# Tuning a minibinder against an actinomycete phosphatase domain

The target is an actinomycete protein containing a tyrosine-specific protein phosphatase domain. The site is made mostly of loops and mixes charged side chains with aromatic and other nonpolar ones.

Target sequence: MSLLDDDPYLCHVCDGRRPAMDECSACAGRGRITSIGFVGTPWDEVAPGLWVGGHDYVDEAVGAGVQRAVVRDEFDVVVSLFSREGHGPDASVEHHAHRMPDARLEEEDLADVDRLARVVAARLDEGKRVLVRCQAGLNRSSLVAALALVHRGLAPQEAIDAIRAGRSPNCLFNRSFAAHVLARAAATS

Starting binder, 67 residues with two helices joined by a loop: DEKEERRKEFLEALEELLEDFLEELKEIIKRAEKKKDDKRGEEDLENMFERYFAMFEYLIKQYKKNR

Predicted structure:
């Protein structure tokens, strides 16, 4: 077994193959993701009405430090898989708070994730604006958002691609979360 | 004064990230104890540490870049 086989930062998109720079947006051809920092925006629309976000962001435009992503009433529904005091949403906003760790999924986690994804899908079907957020806005929130898109008819890979294109190529860099999405067949029924 | 302001902002951001880390650590430990699965708990901790170390490194890099 080589040391490269144990590399925790092996690129989740190219699996270390090191394609040409423009063929892997996640690692730009390096084969590894060696730094996972803050996203440049508090939240991003990854599909019509569906937003993914975190609790902090860094706007590189002015060299600002870490900024707080505070939700008020920008969204009709907020799902928080991590929450911190002072980050909202306003009391009038429909809020589903369900803290879970950024770790391998257990059966009870899967049930909660599936339940929340169905809530998100239903609210999007009603034409509502939905934010799904976690701490960094990369893994837990993207998992729920991706599953919601699968419930709405996207193929699993299409759902992952949409989230990565809309927010960050590092969304779902937790390989067990991405594998969970990919194991779901597109909703055919 | 500008240096002091940026240092204060960095320390506040660092403190919030440390608080996030502590809260997630408590949750992972709680789940590992409930399941009595030490191997699973160790793996979950390793994954969480890798993520937070990367975030701490990024925060430090950002501070050095912008001061």
């Amino acid at each position: 077994m080589s040391l490269l086989d144990d590399d925790p930062y092996l690129c989740h998109v190219c699996d270390g193959r090191r394609p040409a720079m423009d063929e892997c947006s996640a690692c730009a051809g390096r084969g590894r993701i060696t730094s996972i920092g803050f996203v440049g925006t508090p939240w991003d629309e990854v599909a019509p009405g569906l937003w993914v976000g975190g609790h902090d962001y860094v706007d590189e435009a002015v060299g600002a430090g870490v900024q707080r992503a505070v939700v008020r009433d920008e969204f009709d529904v907020v799902v928080s898989l991590f929450s911190r005091e002072g980050h909202g949403p306003d009391a009038s906003v429909e809020h589903h708070a369900h803290r879970m760790p950024d770790a391998r999924l257990e059966e009870e986690d899967l049930a909660d994730v599936d339940r929340l994804a169905r809530v998100v899908a239903a609210r999007l079907d009603e034409g509502k604006r939905v934010l799904v957020r976690c701490q960094a806005g990369l893994n837990r929130s993207s998992l729920v958002a991706a599953l919601a898109l699968v419930h709405r008819g996207l193929a699993p890979q299409e759902a992952i691609d949409a989230i990565r294109a809309g927010r960050s190529p590092n969304c779902l860099f937790n390989r067990s979360f991405a594998a969970h999405v990919l194991a779901r067949a597109a909703a055919t029924s | 004064d500008e240096k002091e302001e940026r240092r204060k902002e960095f320390l506040e951001a660092l403190e919030e990230l440390l608080e996030d880390f502590l809260e997630e650590l408590k949750e992972i430990i709680k789940r590992a104890e409930k399941k009595k699965d030490d191997k699973r708990g160790e793996e979950d901790l390793e994954n969480m540490f890798e993520r937070y170390f990367a975030m701490f490194e990024y925060l430090i890099k950002q501070y050095k870049k912008n001061r």

The structures and binding changes here all come from computer prediction, not from the lab. Every mutation is made in the binder and judged against the template, the best design so far, which changes only when a variant beats it.

## Trial 1

Q: Binder Glu23 grazes target Arg99, Glu50 has no steady partner, and Met55 rests on target Phe38. Suppose we introduce E23D/E50D/M55Y. What happens to binding?

A: Little change is predicted. Asp23 still grazes Arg99, Asp50 pairs with target Arg32 and touches Thr34, and Tyr55 lies against target Ser35 and Gln135. Binder Glu24 loses its salt bridge to target Arg140, so gains and losses may cancel.

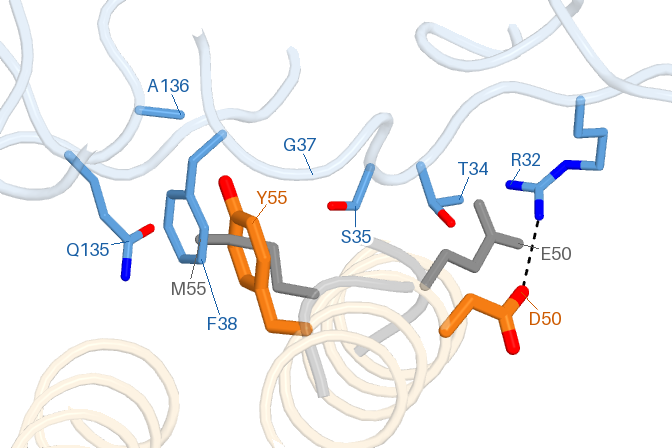
M55Y and E50D near target Arg32, Thr34, Ser35, Phe38 and Gln135, with old side chains gray, new ones orange and target residues blue. Here and below, any dashes link polar atoms that lie close in one sampled model; only those that persist from model to model count as bonds in the text.

## Trial 2

Q: Binder Asp20, in the first helix, forms a salt bridge with target Arg84, hydrogen-bonds to Gln135 and touches Phe82, though it sits near the like-charged Asp56. Where does D20L belong: stronger, weaker or unchanged?

A: Far weaker, by prediction, with no reliable pose. Leucine can make neither polar bond, and those apparently matter more than any repulsion from Asp56.

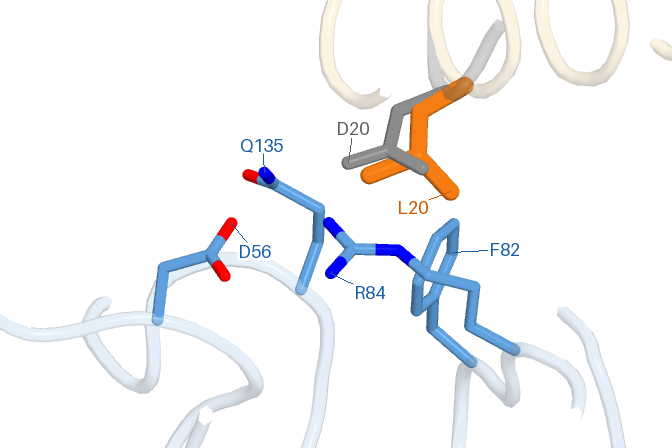
D20L laid onto the template's pose, with target Asp56, Phe82, Arg84 and Gln135.

## Trial 3

Q: Binder Glu24 pairs with target Arg140, Glu43 has no steady contact, and Tyr58 lies on target Gly37 and Phe38. Would switching to E24F/E43D/Y58F improve our design?

A: No, it is a large predicted setback, and the binder's placement becomes uncertain. A bulky ring at 24 or the missing hydroxyl at 58 could be responsible, but the trial cannot separate the mutations.

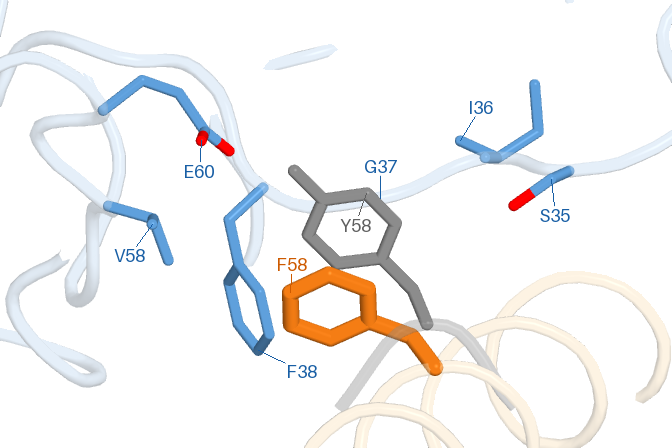
Y58F laid onto the template's pose, with target Gly37, Phe38, Val58 and Glu60.

## Trial 4

Q: Binder Asp20 bonds to target Arg84 and Gln135, beside the ring of Phe82. How does the D20W variant bind compared with the template?

A: Much more weakly, the prediction says, with no trustworthy pose. Tryptophan might stack on Phe82, but it lacks the charge and is probably too large here.

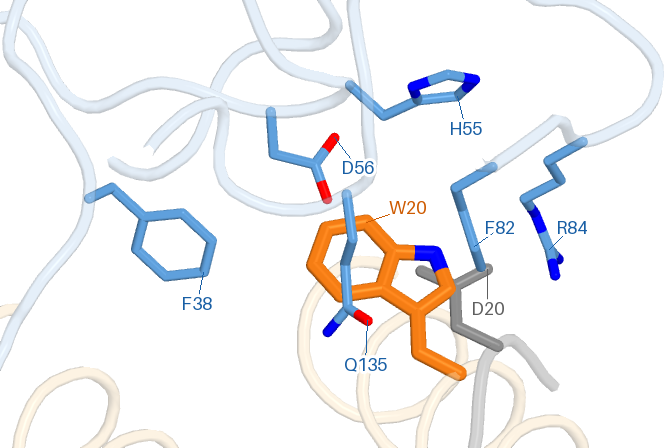
D20W with target Asp56, Phe82, Arg84 and Gln135.

## Trial 5

Q: Binder Gln62, late in the second helix, only brushes target Glu60. Does Q62M weaken or strengthen binding?

A: Neither; predicted binding holds steady. Met62 settles against Glu60, and binder Glu50 picks up a salt bridge to target Arg32. A nonpolar chain beside an acid probably earns little.

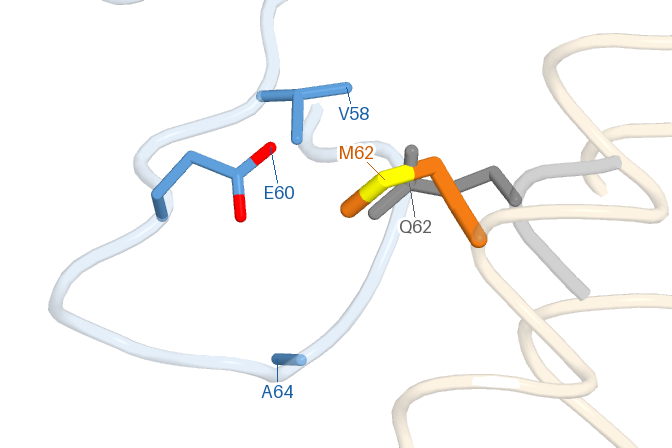
Q62M with target Val58, Glu60 and Ala64.

## Trial 6

Q: Binder Asn66, near the chain's end, just reaches target Gly63. After N66S, does the binder attach better?

A: No, about as before in the prediction. Ser66 has no lasting contact, suggesting a peripheral position. Binder Glu24 again lets go of target Arg140 without evident cost.

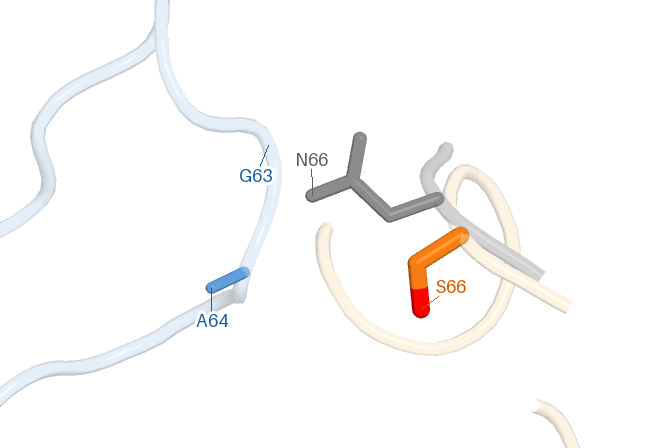
N66S with target Gly63 and Ala64.

## Trial 7

Q: Binder Lys34 pairs with target Glu108, Met55 rests on target Phe38, and Asn66 skims target Gly63. What should we expect from K34L/M55N/N66S?

A: Binding is predicted to weaken, and no dependable pose emerges. N66S alone is neutral, so suspicion falls on removing the charge at 34, placing a polar amide beside Phe38, or both.

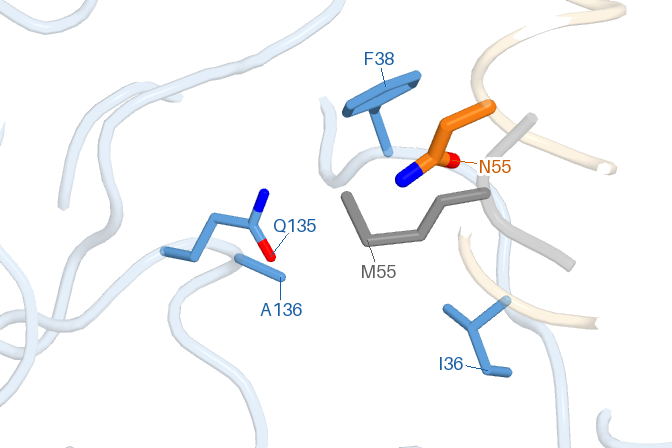
M55N with target Ile36, Phe38, Gln135 and Ala136.

## Trial 8

Q: Binder Asp20 engages target Arg84 and Gln135, Leu59 touches target Val66, and Lys61 has no regular partner. Is D20M/L59Y/K61I stronger, weaker or unchanged?

A: Far weaker in the prediction, without a credible pose. Losing Asp20 could suffice, judging by the leucine and tryptophan variants, though the other mutations may contribute.

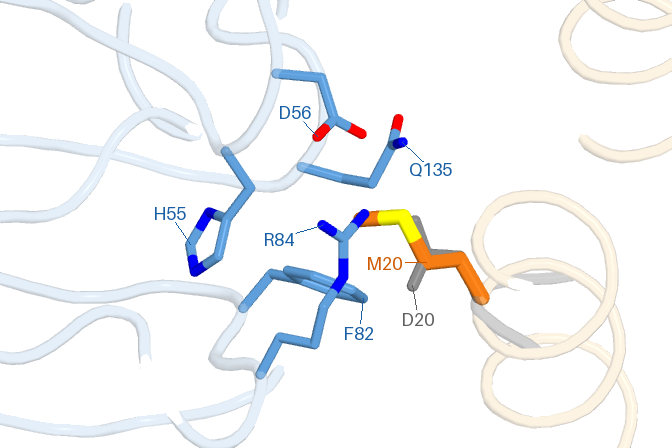
D20M laid onto the template's pose, with target Asp56, Phe82, Arg84 and Gln135.

## Trial 9

Q: Binder Glu43, in the second helix, makes no steady contact with the target. Would E43D alone be an improvement?

A: No, it is predicted to be a lateral move. Asp43 also finds no partner, although the pose shifts and binder Glu24 trades target Arg140 for the backbone of Asp102. This points to E24F or Y58F as the trouble in trial 3.

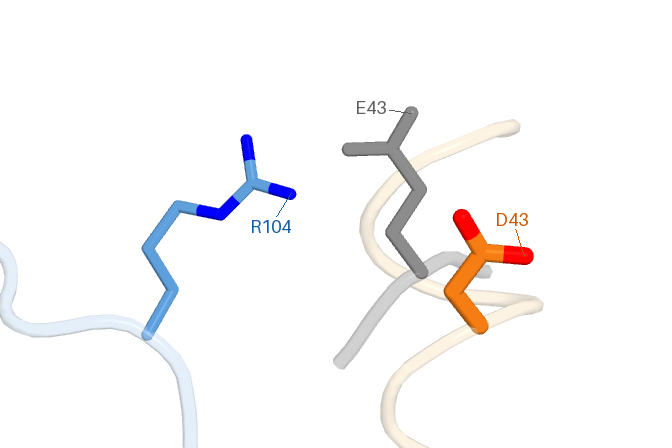
E43D with target Arg104.

## Trial 10

Q: Binder Leu59 sits against target Val66. How does L59M compare with the template?

A: It is predicted to bind about equally well. Met59 keeps Val66 and also reaches target Phe38, so this nonpolar patch seems content with either side chain.

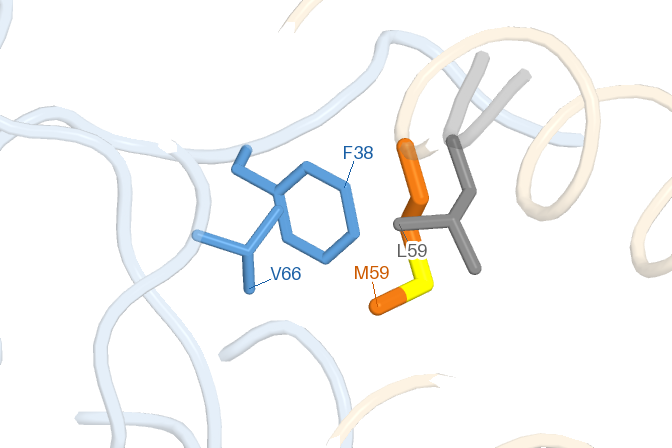
L59M with target Phe38 and Val66.

## Trial 11

Q: Arg40, in the binder's loop, pairs with target Glu106 and hydrogen-bonds to the backbone of Arg104, while pressing against that residue's positive side chain. Does R40V weaken or strengthen binding?

A: It strengthens predicted binding, and the variant becomes the template. Val40 makes no steady contact, but binder Asp44 now bonds to the Arg104 backbone, and binder Tyr52 touches target Gln135. Relieving the repulsion between the arginines plausibly outweighs the lost salt bridge.

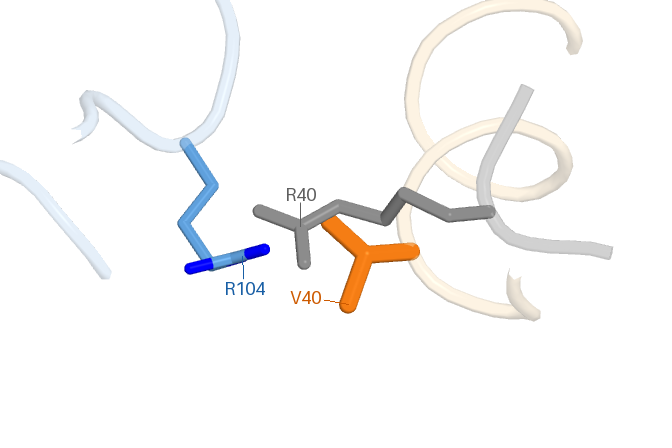
R40V with target Arg104, the old binder laid onto the new pose.

## Trial 12

Q: In this template, binder Lys35, also in the loop, only grazes target Glu106. Does the binder attach better after K35S?

A: Yes, better by prediction, so K35S joins R40V in the template. Ser35 likewise just brushes Glu106, and binder Tyr58 loses a hydrogen bond to target Glu60. The contacts do not explain the gain.

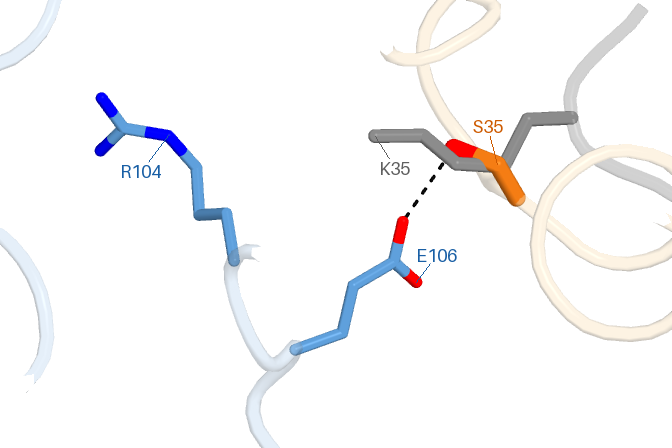
K35S with target Arg104 and Glu106.

## Trial 13

Q: Binder Glu27, in the first helix, leans on target Pro101. Suppose we make E27K. What happens?

A: Predicted binding falls sharply, leaving no reliable pose. The charge reversal may be unwelcome so close to target Arg99.

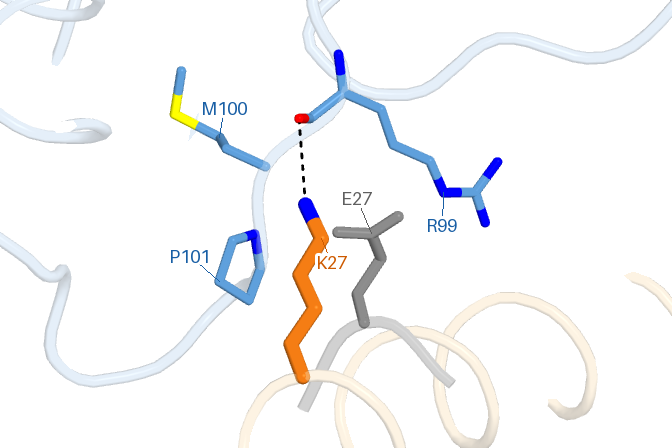
E27K with target Arg99, Met100 and Pro101.

## Trial 14

Q: Binder Asp20 bonds to target Arg84 and Gln135, and Glu27 touches target Pro101. Binder Arg51 pairs with target Asp102 and hydrogen-bonds to Gln135, near the like-charged Arg140. Which bin takes D20E/E27R/R51L: stronger, weaker or unchanged?

A: Weaker, by a wide predicted margin, with the pose unresolved. A positive charge at 27 is again suspect, but lengthening the acid at 20 or removing Arg51 could also hurt.

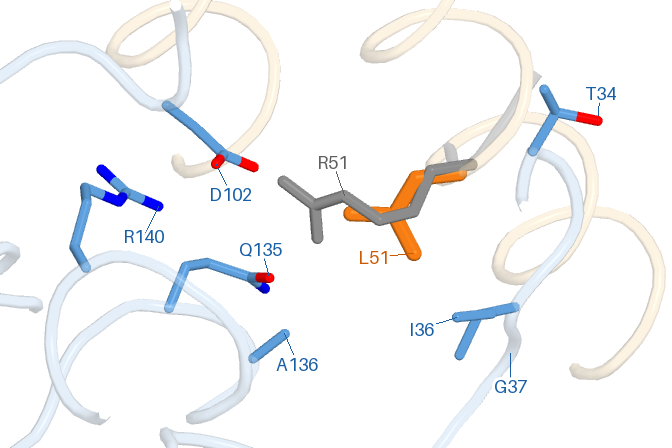
R51L laid onto the template's pose, with target Asp102, Gln135 and Arg140.

## Trial 15

Q: Binder Glu27 touches target Pro101, Asn47 lies against target Tyr9 and Phe173, and Asn66 has no steady contact. Would E27L/N47V/N66S improve on the template?

A: Yes, it is a predicted improvement, and all three mutations carry forward. Leu27 rests on Pro101 and Val47 on Tyr9, while Ser66 stays free. Binder Glu23 gains contact with target Phe82, and binder Arg31 pairs with target Glu108. Nonpolar side chains likely suit the proline and tyrosine rings, but neither mutation is tested alone.

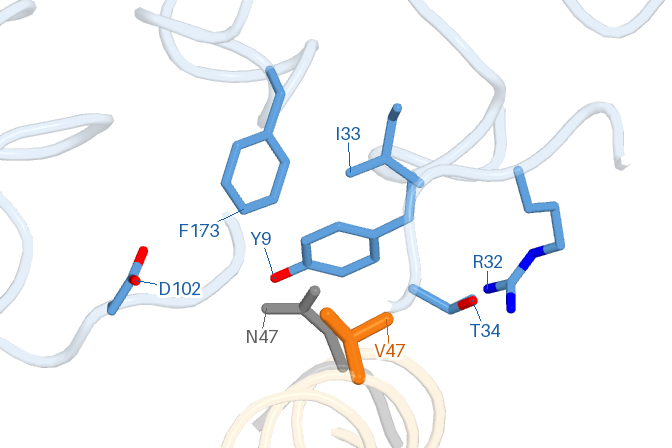
N47V with target Tyr9, Arg32, Thr34 and Phe173.

## Trial 16

Q: Binder Asp44 hydrogen-bonds to target Tyr9 and the backbone of Arg104, and nestles against Tyr9 and Ala103. How does D44N bind by comparison?

A: Far more weakly, according to the prediction. Asn44 keeps Ala103 and the backbone bond but loses Tyr9. The pose shifts, and the binder's first helix gives up contacts with target Phe82 and Gln135 while gaining others around Arg99 to Asp102. The carboxylate, a stronger hydrogen-bond acceptor than the amide, seems to hold the binder in register.

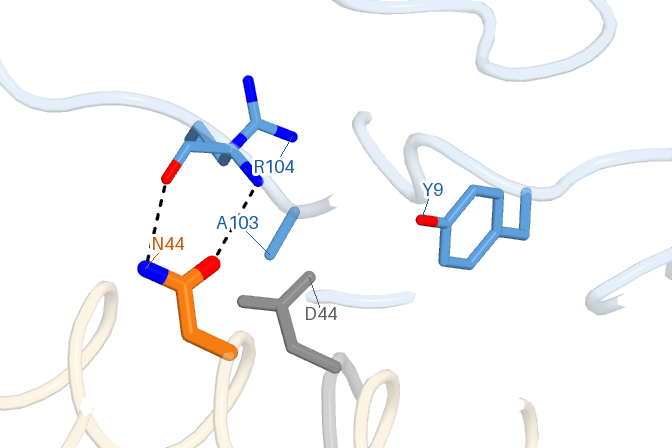
D44N with target Tyr9, Ala103 and Arg104.

## Trial 17

Q: Binder Met55 still rests on target Phe38. Does M55Y, now alone, weaken or strengthen binding?

A: It weakens predicted binding. Tyr55 keeps Phe38, but binder Asp20 no longer packs against target Gln135, and binder Glu23 and Glu24 leave target Phe82, despite new contacts around Pro101. The rigid ring may nudge the helices out of place. Its apparent tolerance in trial 1 comes with different accompanying mutations and a different template.

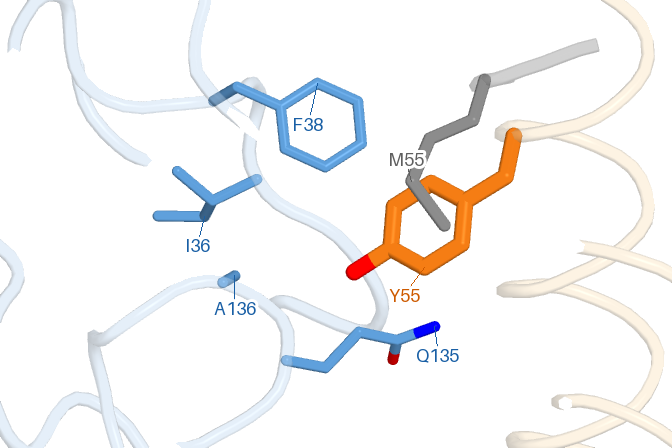
M55Y with target Ile36, Phe38, Gln135 and Ala136.

## Trial 18

Q: Binder Glu50 now touches and hydrogen-bonds to target Thr34. After E50K, does the binder attach better?

A: No, it is predicted to attach less well. Lys50 bonds to the backbones of target Pro8 and Ile36 and lies against Tyr9 and Phe173. However, Thr34 is released, and the binder's first helix loses packing on target Phe82 and Glu108. The new contacts apparently fail to repay those losses.

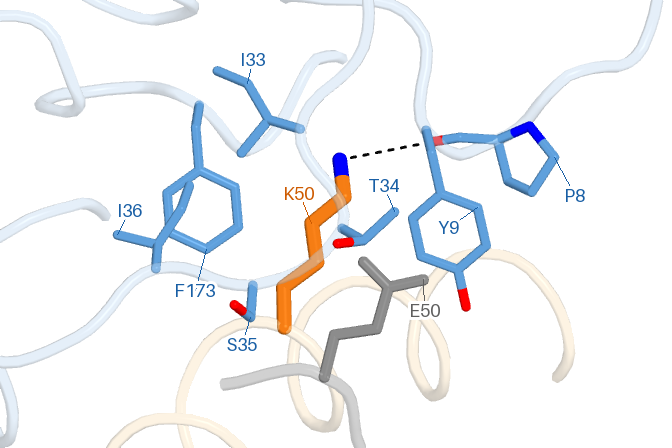
E50K with target Pro8, Tyr9, Thr34, Ile36 and Phe173, the old binder laid onto the new pose.

## What the target wants

The best design comes from trial 15 and carries E27L/K35S/R40V/N47V/N66S. It is predicted to bind far better than the start, with a confidently modelled interface.

Final sequence: DEKEERRKEFLEALEELLEDFLEELKLIIKRAEKSKDDKVGEEDLEVMFERYFAMFEYLIKQYKKSR

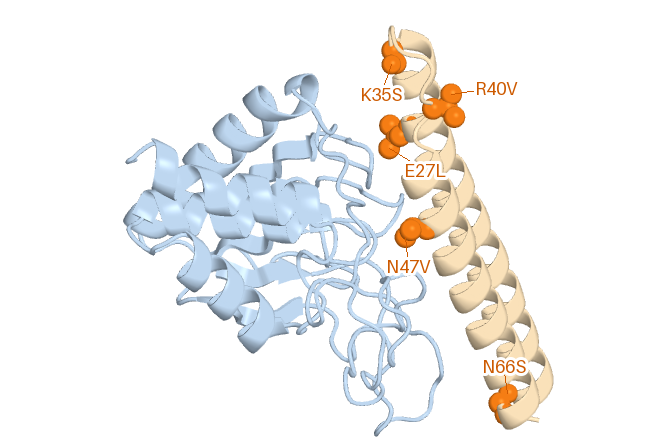
The final complex, with the target pale blue, the binder pale orange and side chains that differ from the start as orange spheres.

The predictions most clearly favor two binder aspartates: Asp20, facing target Arg84 and Gln135, and Asp44, facing target Tyr9 and the Arg104 backbone. Binder Glu50 on target Thr34 is also worth keeping. Further modelled salt bridges, not tested individually, join binder Glu16 to target Arg68 and Arg84, Glu23 to Arg99, Arg31 to Glu108 and Asp109, Lys34 to Glu108, and Arg51 to Asp102.

Between these charges, the predictions favor modest nonpolar side chains: binder Leu27 on target Pro101, Val47 on Tyr9, Met55 on Phe38, and leucine or methionine at 59 on Val66, with binder Tyr58 covering the same patch. In the binder's loop, they prefer small, uncharged residues at 35 and 40.

They disfavor nonpolar replacements at 20, an amide at 44, lysine at 27 or 50, arginine at 40 and, in the final template, tyrosine at 55.